# Nanobody variants against a TF-B3 domain-containing protein

The target was a TF-B3 domain-containing protein from Salicaceae.

Target sequence: MEVLMEKKLSQTDIEYRLAFPTSSLRAFPMPEGETAVYFEATDTLENEWNFRLSIRGENDRYTKPVITGDWLQFVRDKGLKVGDKIFLTREEGVNGVRYSIRAERKIFKVWANVQ

Starting nanobody sequence: EVQLVESGGGLVKPGGSLRLSCAASGFTFSDYSMAWFRQAPGKEREFVSAIESGDLTLYVDSVKGRFTISRDNAKNSLYLQMNSLRAEDTAVYYCAALGSSKNQDSDVDYWGQGTLVTVSS

Backbone model:
Amino acid sequence: MEVLMEKKLSQTDIEYRLAFPTSSLRAFPMPEGETAVYFEATDTLENEWNFRLSIRGENDRYTKPVITGDWLQFVRDKGLKVGDKIFLTREEGVNGVRYSIRAERKIFKVWANVQ
Amino acid sequence: EVQLVESGGGLVKPGGSLRLSCAASGFTFSDYSMAWFRQAPGKEREFVSAIESGDLTLYVDSVKGRFTISRDNAKNSLYLQMNSLRAEDTAVYYCAALGSSKNQDSDVDYWGQGTLVTVSS
């Protein structure tokens, strides 16, 4: 299991799109010549979410990759807020690559999984 | 006076289910985040699950997918549905309350006295 992203959510992440670390692009399969790819991630309740990972071309200055697609629907469904942690992980299995997404919130002095 | 009274504990076989209840009184229940903690013999009390005043639910890794926390503000009651129980779930389970305006690092405001859950062949 490989962690592609572990971050605390910013206001921009909650309102518009999830900023994705450039360092994790190498672990993420992207079709040749494409600047965006769709992938499905499974949450802890086994619901599937269809995310879009995109990067901008060099013509628009260097910008960080972002996740959109179902991202804002995921935020609303889970009730996520600024300061929550998001985890995106990748796992290779017998049937190919699987992506998983989960969130944590600090409450009662512990980081606990948001379901 | 504030009271949190747990019930529903008992002896159950591995793979079985139990439903815990916590009856609350003496405070405005809907203004509190509520939680279950547990303490196994010889171990420190540990967080299990929480439900915020806005009904967001949170779980420790070891119980997610097996336990479901819920609340009924009209009945001033907190619940924990425990499925697929394992021997490691054996513990005294405690109800806890924390005012929703307090920060994430505040001590628990109120504790119950606990209900024993034993998972054994």
């Amino acid at each position: 299991m490989e962690v592609l992203m572990e971050k605390k959510l910013s206001q921009t992440d909650i309102e518009y799109r999830l900023a994705f670390p450039t360092s994790s692009l190498r672990a993420f399969p992207m079709p040749e010549g494409e600047t965006a790819v769709y992938f499905e991630a499974t949450d802890t309740l086994e619901n599937e979410w269809n995310f879009r990972l995109s990067i901008r071309g060099e013509n628009d200055r260097y910008t960080k990759p972002v996740i959109t697609g179902d991202w804002l629907q995921f935020v609303r469904d889970k009730g996520l807020k600024v300061g929550d942690k998001i985890f995106l992980t990748r796992e290779e299995g017998v049937n190919g690559v699987r992506y998983s997404i989960r969130a944590e919130r600090k409450i009662f002095k512990v980081w606990a999984n948001v379901q | 006076e504030v009271q949190l009274v747990e019930s529903g504990g008992g002896l159950v076989k591995p793979g079985g289910s139990l439903r815990l209840s916590c009856a609350a009184s003496g405070f405005t229940f809907s203004d509190y985040s509520m939680a279950w903690f547990r303490q196994a013999p010889g171990k420190e009390r540990e967080f299990v699950s929480a439900i915020e005043s806005g009904d967001l639910t949170l779980y420790v890794d070891s119980v997610k997918g097996r336990f479901t926390i819920s609340r009924d503000n009209a009945k001033n009651s907190l619940y924990l549905q425990m499925n697929s129980l394992r021997a490691e779930d054996t513990a005294v389970y405690y109800c806890a309350a924390l005012g929703s305006s307090k920060n994430q690092d505040s001590d628990v405001d109120y504790w119950g006295q606990g209900t024993l859950v034993t998972v054994s062949s």

However plausible they may seem, the structures and binding effects described here were computed and not measured.

## CDR1 and CDR2 near target Phe108

The first mutant changed binder Met34 to Ile, with the starting design as the parent. This CDR1 methionine only grazed target Phe108. When assessed, the mutant was predicted to perform like the parent and was not kept. Isoleucine made equally marginal contact, suggesting that neither side chain contributed much.

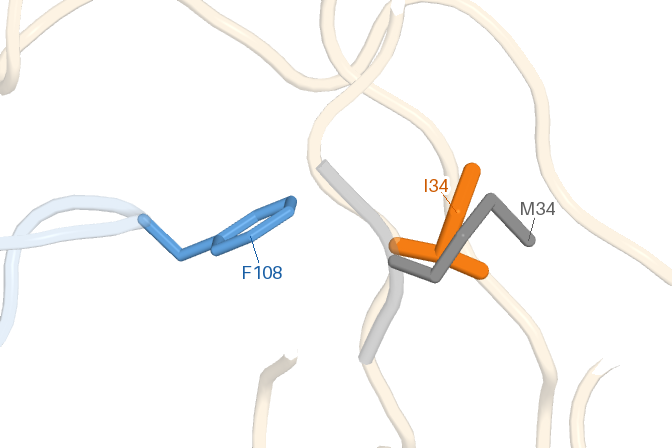
Met34 to Ile beside target Phe108, with the old side chain in gray, the new one in orange and the target in blue. Here and below, any dashes link polar atoms that lie close in one sampled model; the text goes by what most predictions agree on, which may be fewer bonds.

Binder Ala50 in CDR2, which lay against target Ile107 and Phe108, was changed to Ser. In this mutant, the modelled interaction was weakened. No reliable pose emerged, but a hydroxyl may have been costly to bury against these nonpolar side chains.

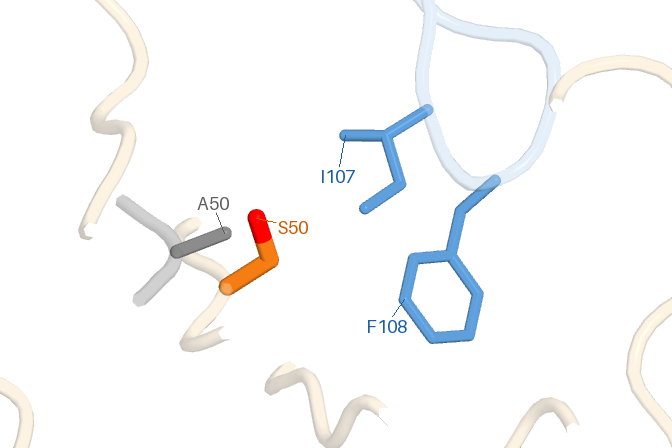
Ala50 to Ser, with target Ile107 and Phe108.

Ala35 to Glu altered a CDR1 residue that rested on target Phe108. Compared with the parent, the mutant showed a large loss of predicted affinity. It could not be placed with confidence, plausibly because a longer, charged side chain suited neither the space nor the hydrophobic ring.

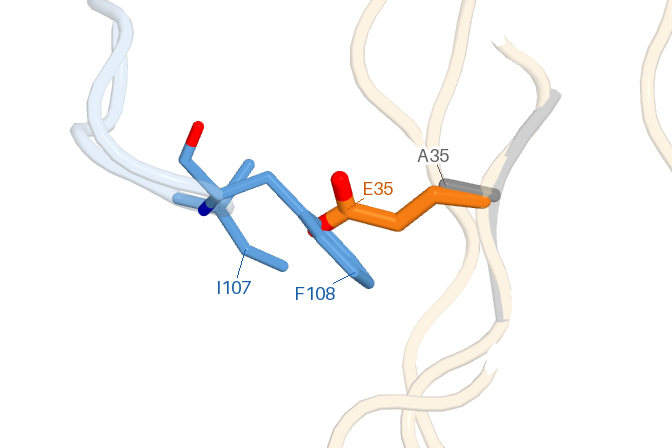
Ala35 to Glu, overlaid on the parent's pose, with target Ile107 and Phe108.

## The target segment from Arg105 to Lys109

Binder Asp105 in CDR3, which formed a salt bridge with target Lys106, was replaced by Gly. The computed effect on binding was strongly unfavorable. The pose was uncertain, so the cause could have been the missing charge, the flexibility that glycine gives a loop, or both.

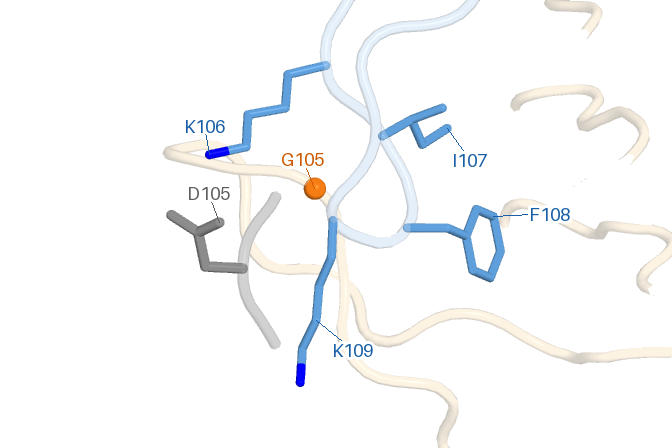
Asp105 to Gly, overlaid on the parent's pose, with target Lys106 through Lys109.

Glu52 to Tyr replaced a CDR2 residue that formed a salt bridge with target Arg105 and touched target Ile107. The mutant was expected to bind far less tightly than the parent. No dependable structure resulted, although exchanging the arginine's charge partner for a bulky, neutral ring was a likely cause.

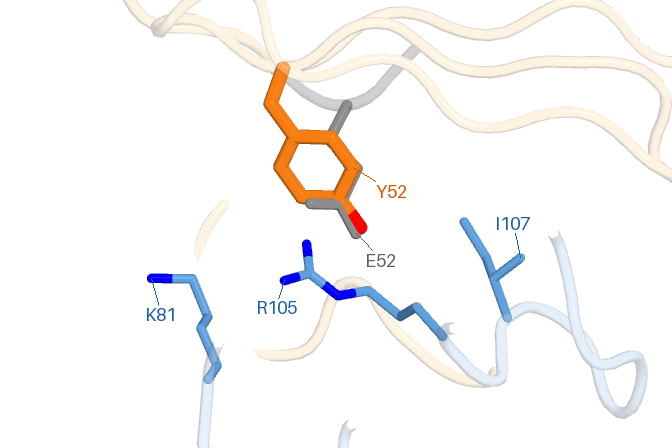
Glu52 to Tyr, with target Lys81, Arg105 and Ile107.

In CDR1, Ser33 lay against target Phe108 and was changed to Ala. The resulting binder matched the parent in the predictions and was not carried forward. Alanine kept the contact, which implied that the hydroxyl was dispensable.

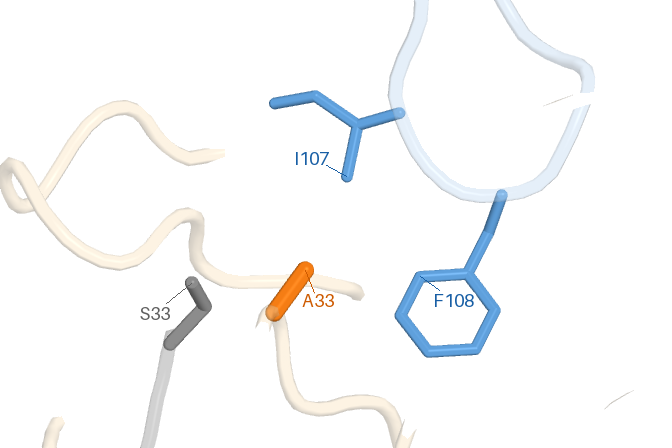
Ser33 to Ala, with target Ile107 and Phe108.

Binder Ser106, a CDR3 residue in glancing contact with target Lys109, was changed to Glu. The predicted interaction was weaker in this mutant. An acid might have paired with the lysine, but there was no trustworthy pose to support such a pairing.

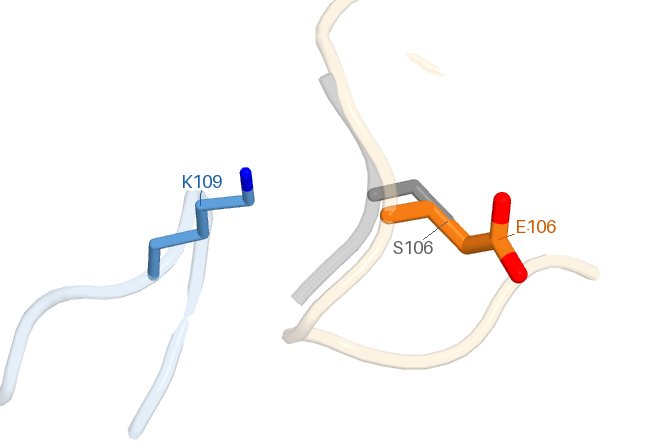
Ser106 to Glu, with target Lys109.

The same serine was next changed to Val. Relative to the parent, this binder lost computed affinity. Its placement was also uncertain, and a loss with a neutral residue suggested that charge alone did not govern this position.

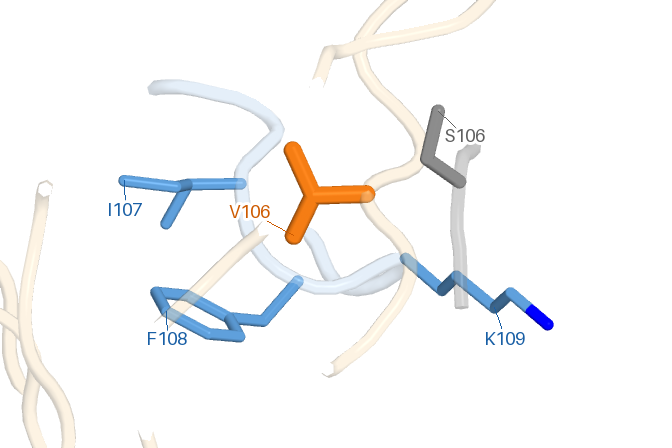
Ser106 to Val, overlaid on the parent's pose, with target Ile107, Phe108 and Lys109.

Binder Ser106 to Leu put a longer nonpolar side chain at that site. The predicted effect was highly unfavorable, and the contacts again remained unresolved. All three replacements were larger than serine, so the loop may have needed a small residue here, or the hydroxyl itself.

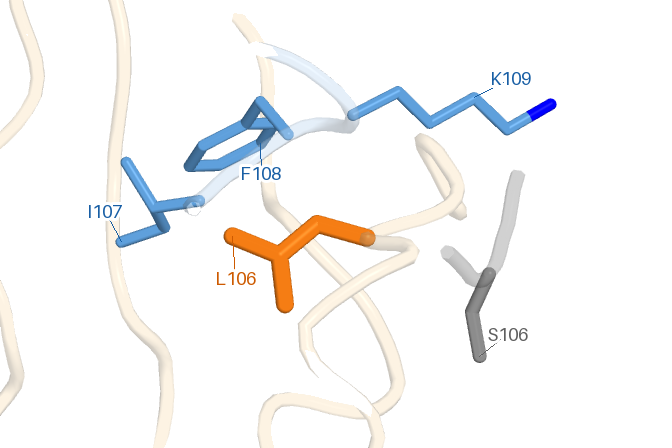
Ser106 to Leu, overlaid on the parent's pose, with target Ile107, Phe108 and Lys109.

## CDR2 and CDR3 along the target's C-terminal strands

Tyr59 to Lys changed a CDR2 residue that hydrogen-bonded through its backbone to target Asn113 and leaned on target Gln115. The mutant was expected to bind more tightly and became the parent. Lysine retained the main-chain pairing and the packing, and added a hydrogen bond to target Gln115, while binder Leu56 lost contact with target Arg105. The added bond may have supplied the advantage in this background.

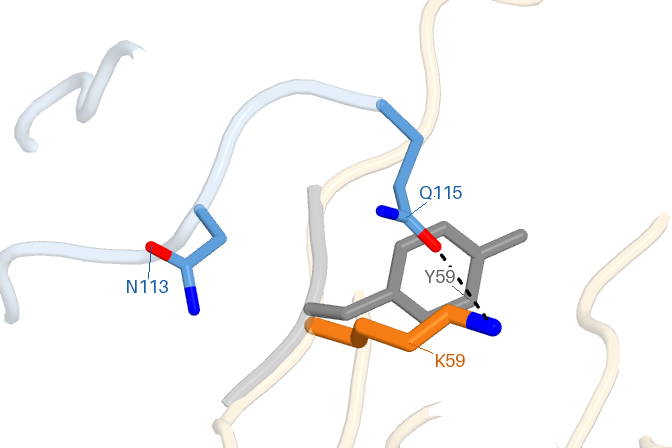
Tyr59 to Lys, with target Asn113 and Gln115.

On this parent, binder Gln104 in CDR3 was changed to Tyr. The glutamine had packed against target Lys106, hydrogen-bonded to its backbone and made a main-chain bond with target Lys109. On assessment, the mutant was predicted to underperform the parent. Its pose was unreliable, but a rigid ring probably could not reproduce the bonding of the slender amide.

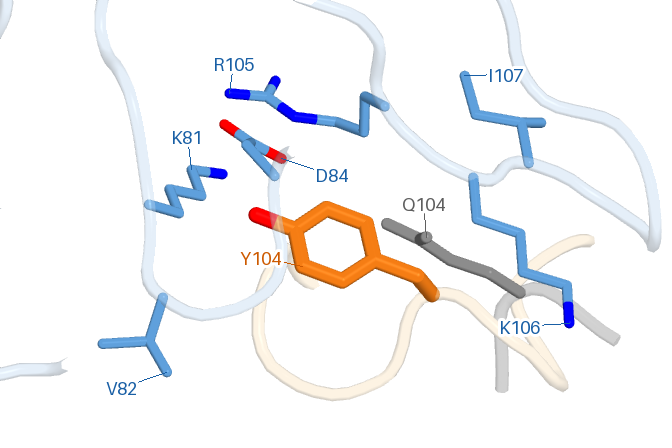
Gln104 to Tyr, with target residues including Arg105, Lys106 and Ile107.

Leu98 to Tyr altered a CDR3 residue that sat against target Phe108. The modelled interaction was strengthened in this mutant, which became the parent. Tyrosine reached both Ile107 and Phe108 of the target, and its broader ring may have covered this hydrophobic pair better. Elsewhere, binder Ser33 and Ala35 lost contact with target Phe108, as did binder Phe47 with target Ala112. Binder Lys59 gained a backbone hydrogen bond to target Asn113, while binder Asp61 and Lys64 approached like charges on target Glu104 and Arg102, respectively.

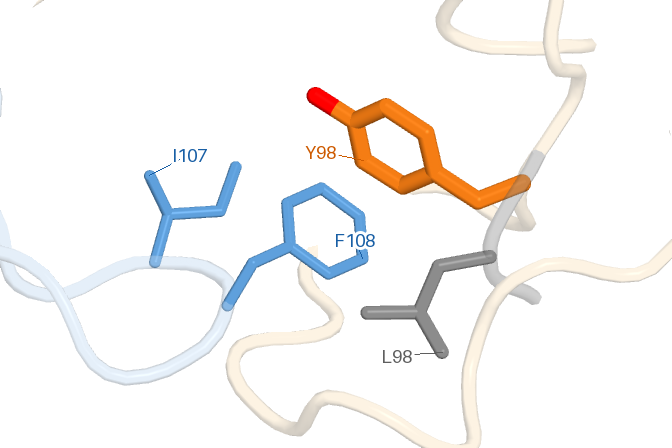
Leu98 to Tyr, with target Ile107 and Phe108.

Binder Asp105, which had no persistent target contact in this parent, was then changed to Tyr. Predicted affinity was essentially unchanged, and the parent was retained. Tyrosine merely brushed target Phe108. The contrast with glycine could have arisen because there was no longer a salt bridge to lose, or because tyrosine did not loosen the loop.

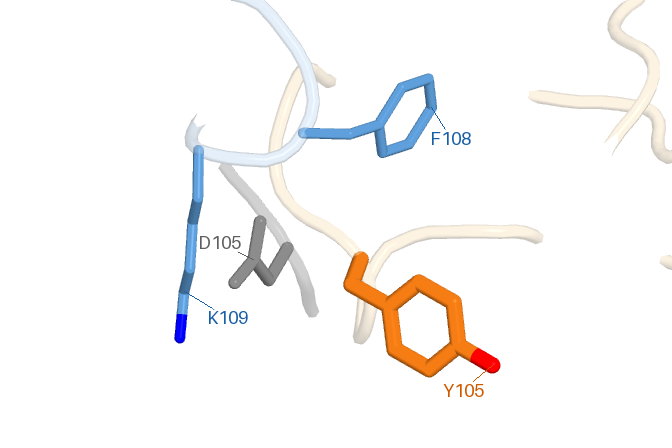
Asp105 to Tyr, with target Phe108 and Lys109.

Binder Lys59 to Tyr restored the starting residue. By this stage, the lysine made backbone hydrogen bonds with target Asn113 and rested on target Gln115 without bonding to it. The computed effect was favorable, and the mutant became the parent. Tyrosine made the same contacts, while binder Lys64 gained packing and a hydrogen bond with target Asn113. The preference at position 59 thus seemed to depend on context, having reversed once binder Tyr98 was present.

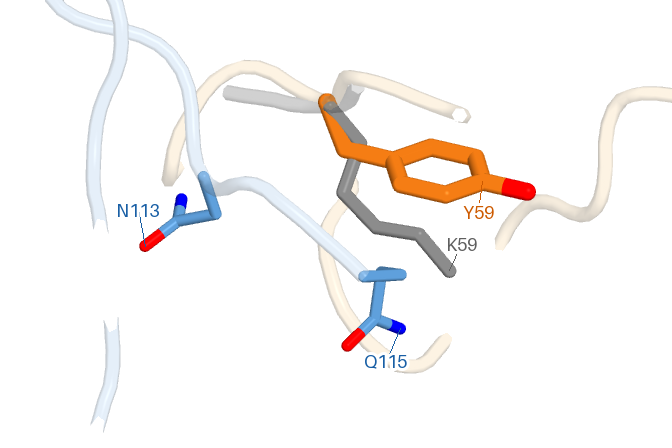
Lys59 to Tyr, with target Asn113 and Gln115.

## Side chains around target Arg105, Phe108 and Val114

Leu58 to Asn replaced a CDR2 side chain that lay across target Arg105, Ile107 and Val114. This mutant was expected to bind much less tightly than the parent. No convincing pose was obtained, but a polar amide was probably a poor substitute on a surface formed largely of hydrocarbon.

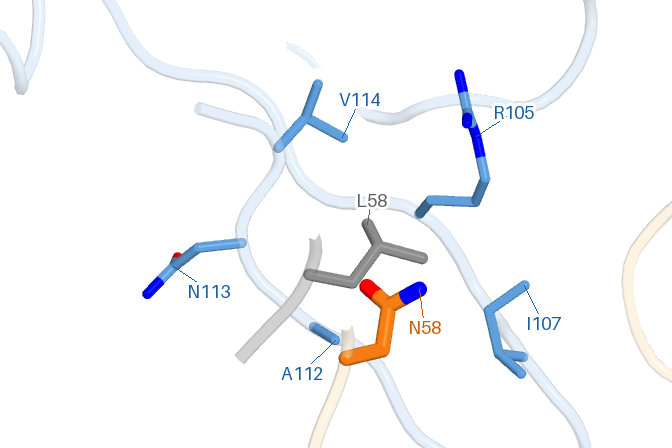
Leu58 to Asn, with target residues including Arg105, Ile107 and Val114.

Binder Val108 in CDR3, which packed against target Phe108, was changed to Leu. The mutant fell far short of the parent in predicted binding. Leucine still touched the ring, but the binder shifted on the target, suggesting that the original arrangement had no room for the longer side chain.

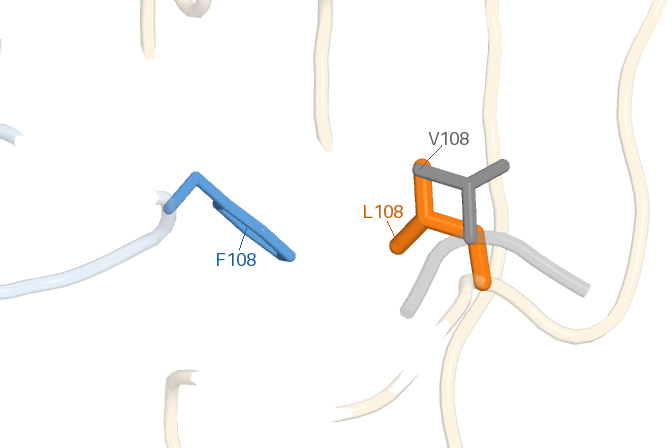
Val108 to Leu, with target Phe108.

Leu56 to Ile changed a CDR2 residue that touched target Val114. In this mutant, the predicted interaction was stronger, and the edit was carried forward. Isoleucine lay against target Lys78 and Gly79 instead. Because the two side chains are isomers, the gain probably reflected shape, with the different branching suiting the end of the target helix.

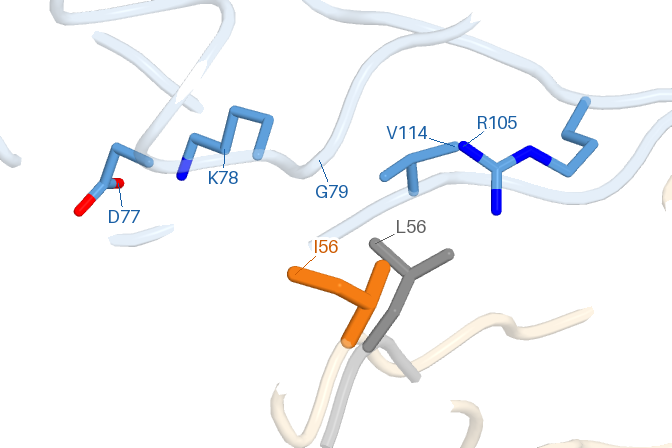
Leu56 to Ile, with target residues including Lys78, Gly79 and Val114.

Binder Glu52, still in a salt bridge with target Arg105, was changed to Gly. Compared with the parent, the mutant showed a loss of modelled affinity. Glycine made no lasting contact, and binder Gln104 lost a main-chain hydrogen bond with target Phe108. Losses with both a large and a minimal replacement pointed to the negative charge as the useful feature.

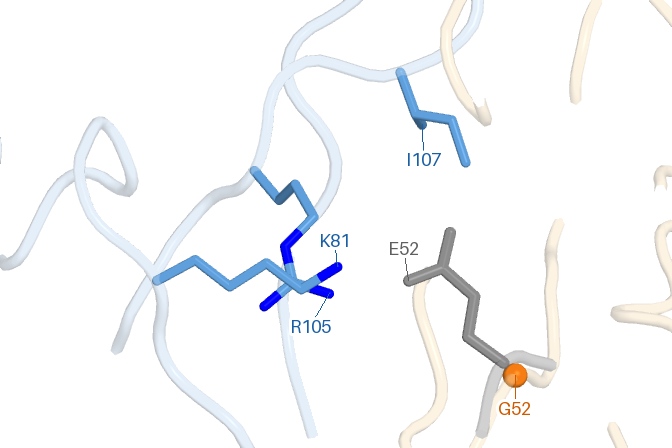
Glu52 to Gly, with target Lys81, Arg105 and Ile107.

## The interface as a whole

The best design in the series differed from the start by Leu56 to Ile and Leu98 to Tyr. It ranked far above the starting design in predicted binding, and its interface was modelled with confidence.

Final sequence: EVQLVESGGGLVKPGGSLRLSCAASGFTFSDYSMAWFRQAPGKEREFVSAIESGDITLYVDSVKGRFTISRDNAKNSLYLQMNSLRAEDTAVYYCAAYGSSKNQDSDVDYWGQGTLVTVSS

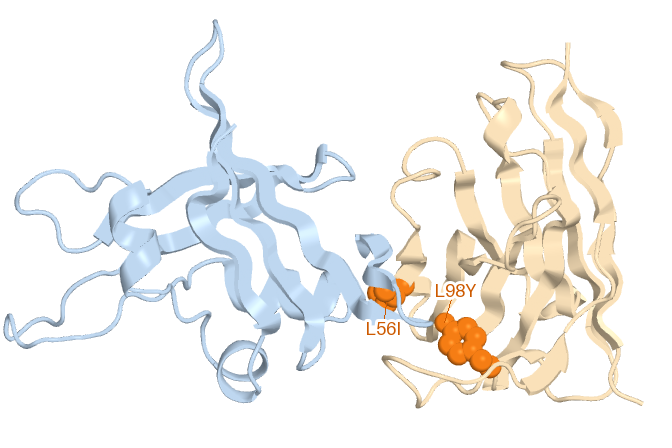
The final complex, with the target in pale blue, the binder in pale orange and the side chains that differ from the start as orange spheres.

The predictions favored a close hydrophobic fit around target Ile107 and Phe108, provided by binder Phe37, Phe47, Leu58, Tyr98 and Val108. Within this group, tyrosine was preferred to leucine at 98, leucine to asparagine at 58, and valine to leucine at 108. They also favored an acid at binder position 52 to meet target Arg105, and isoleucine at 56 against target Lys78 and Gly79. Main-chain hydrogen bonds joined binder Thr57, Tyr59 and Gln104 to target Gln115, Asn113 and Phe108, respectively, and binder Asp61 and Lys64 also bonded to target Asn113. Tyrosine was preferred at binder position 59 when Tyr98 was present.

The binder tolerated conservative edits at 33 and 34, and tyrosine at 105 once the salt bridge there was absent. The predictions argued against glutamate at 35, serine at 50, removal of the acid at 52, tyrosine at 104, glycine at 105 in the starting background, and added bulk at 106 or 108.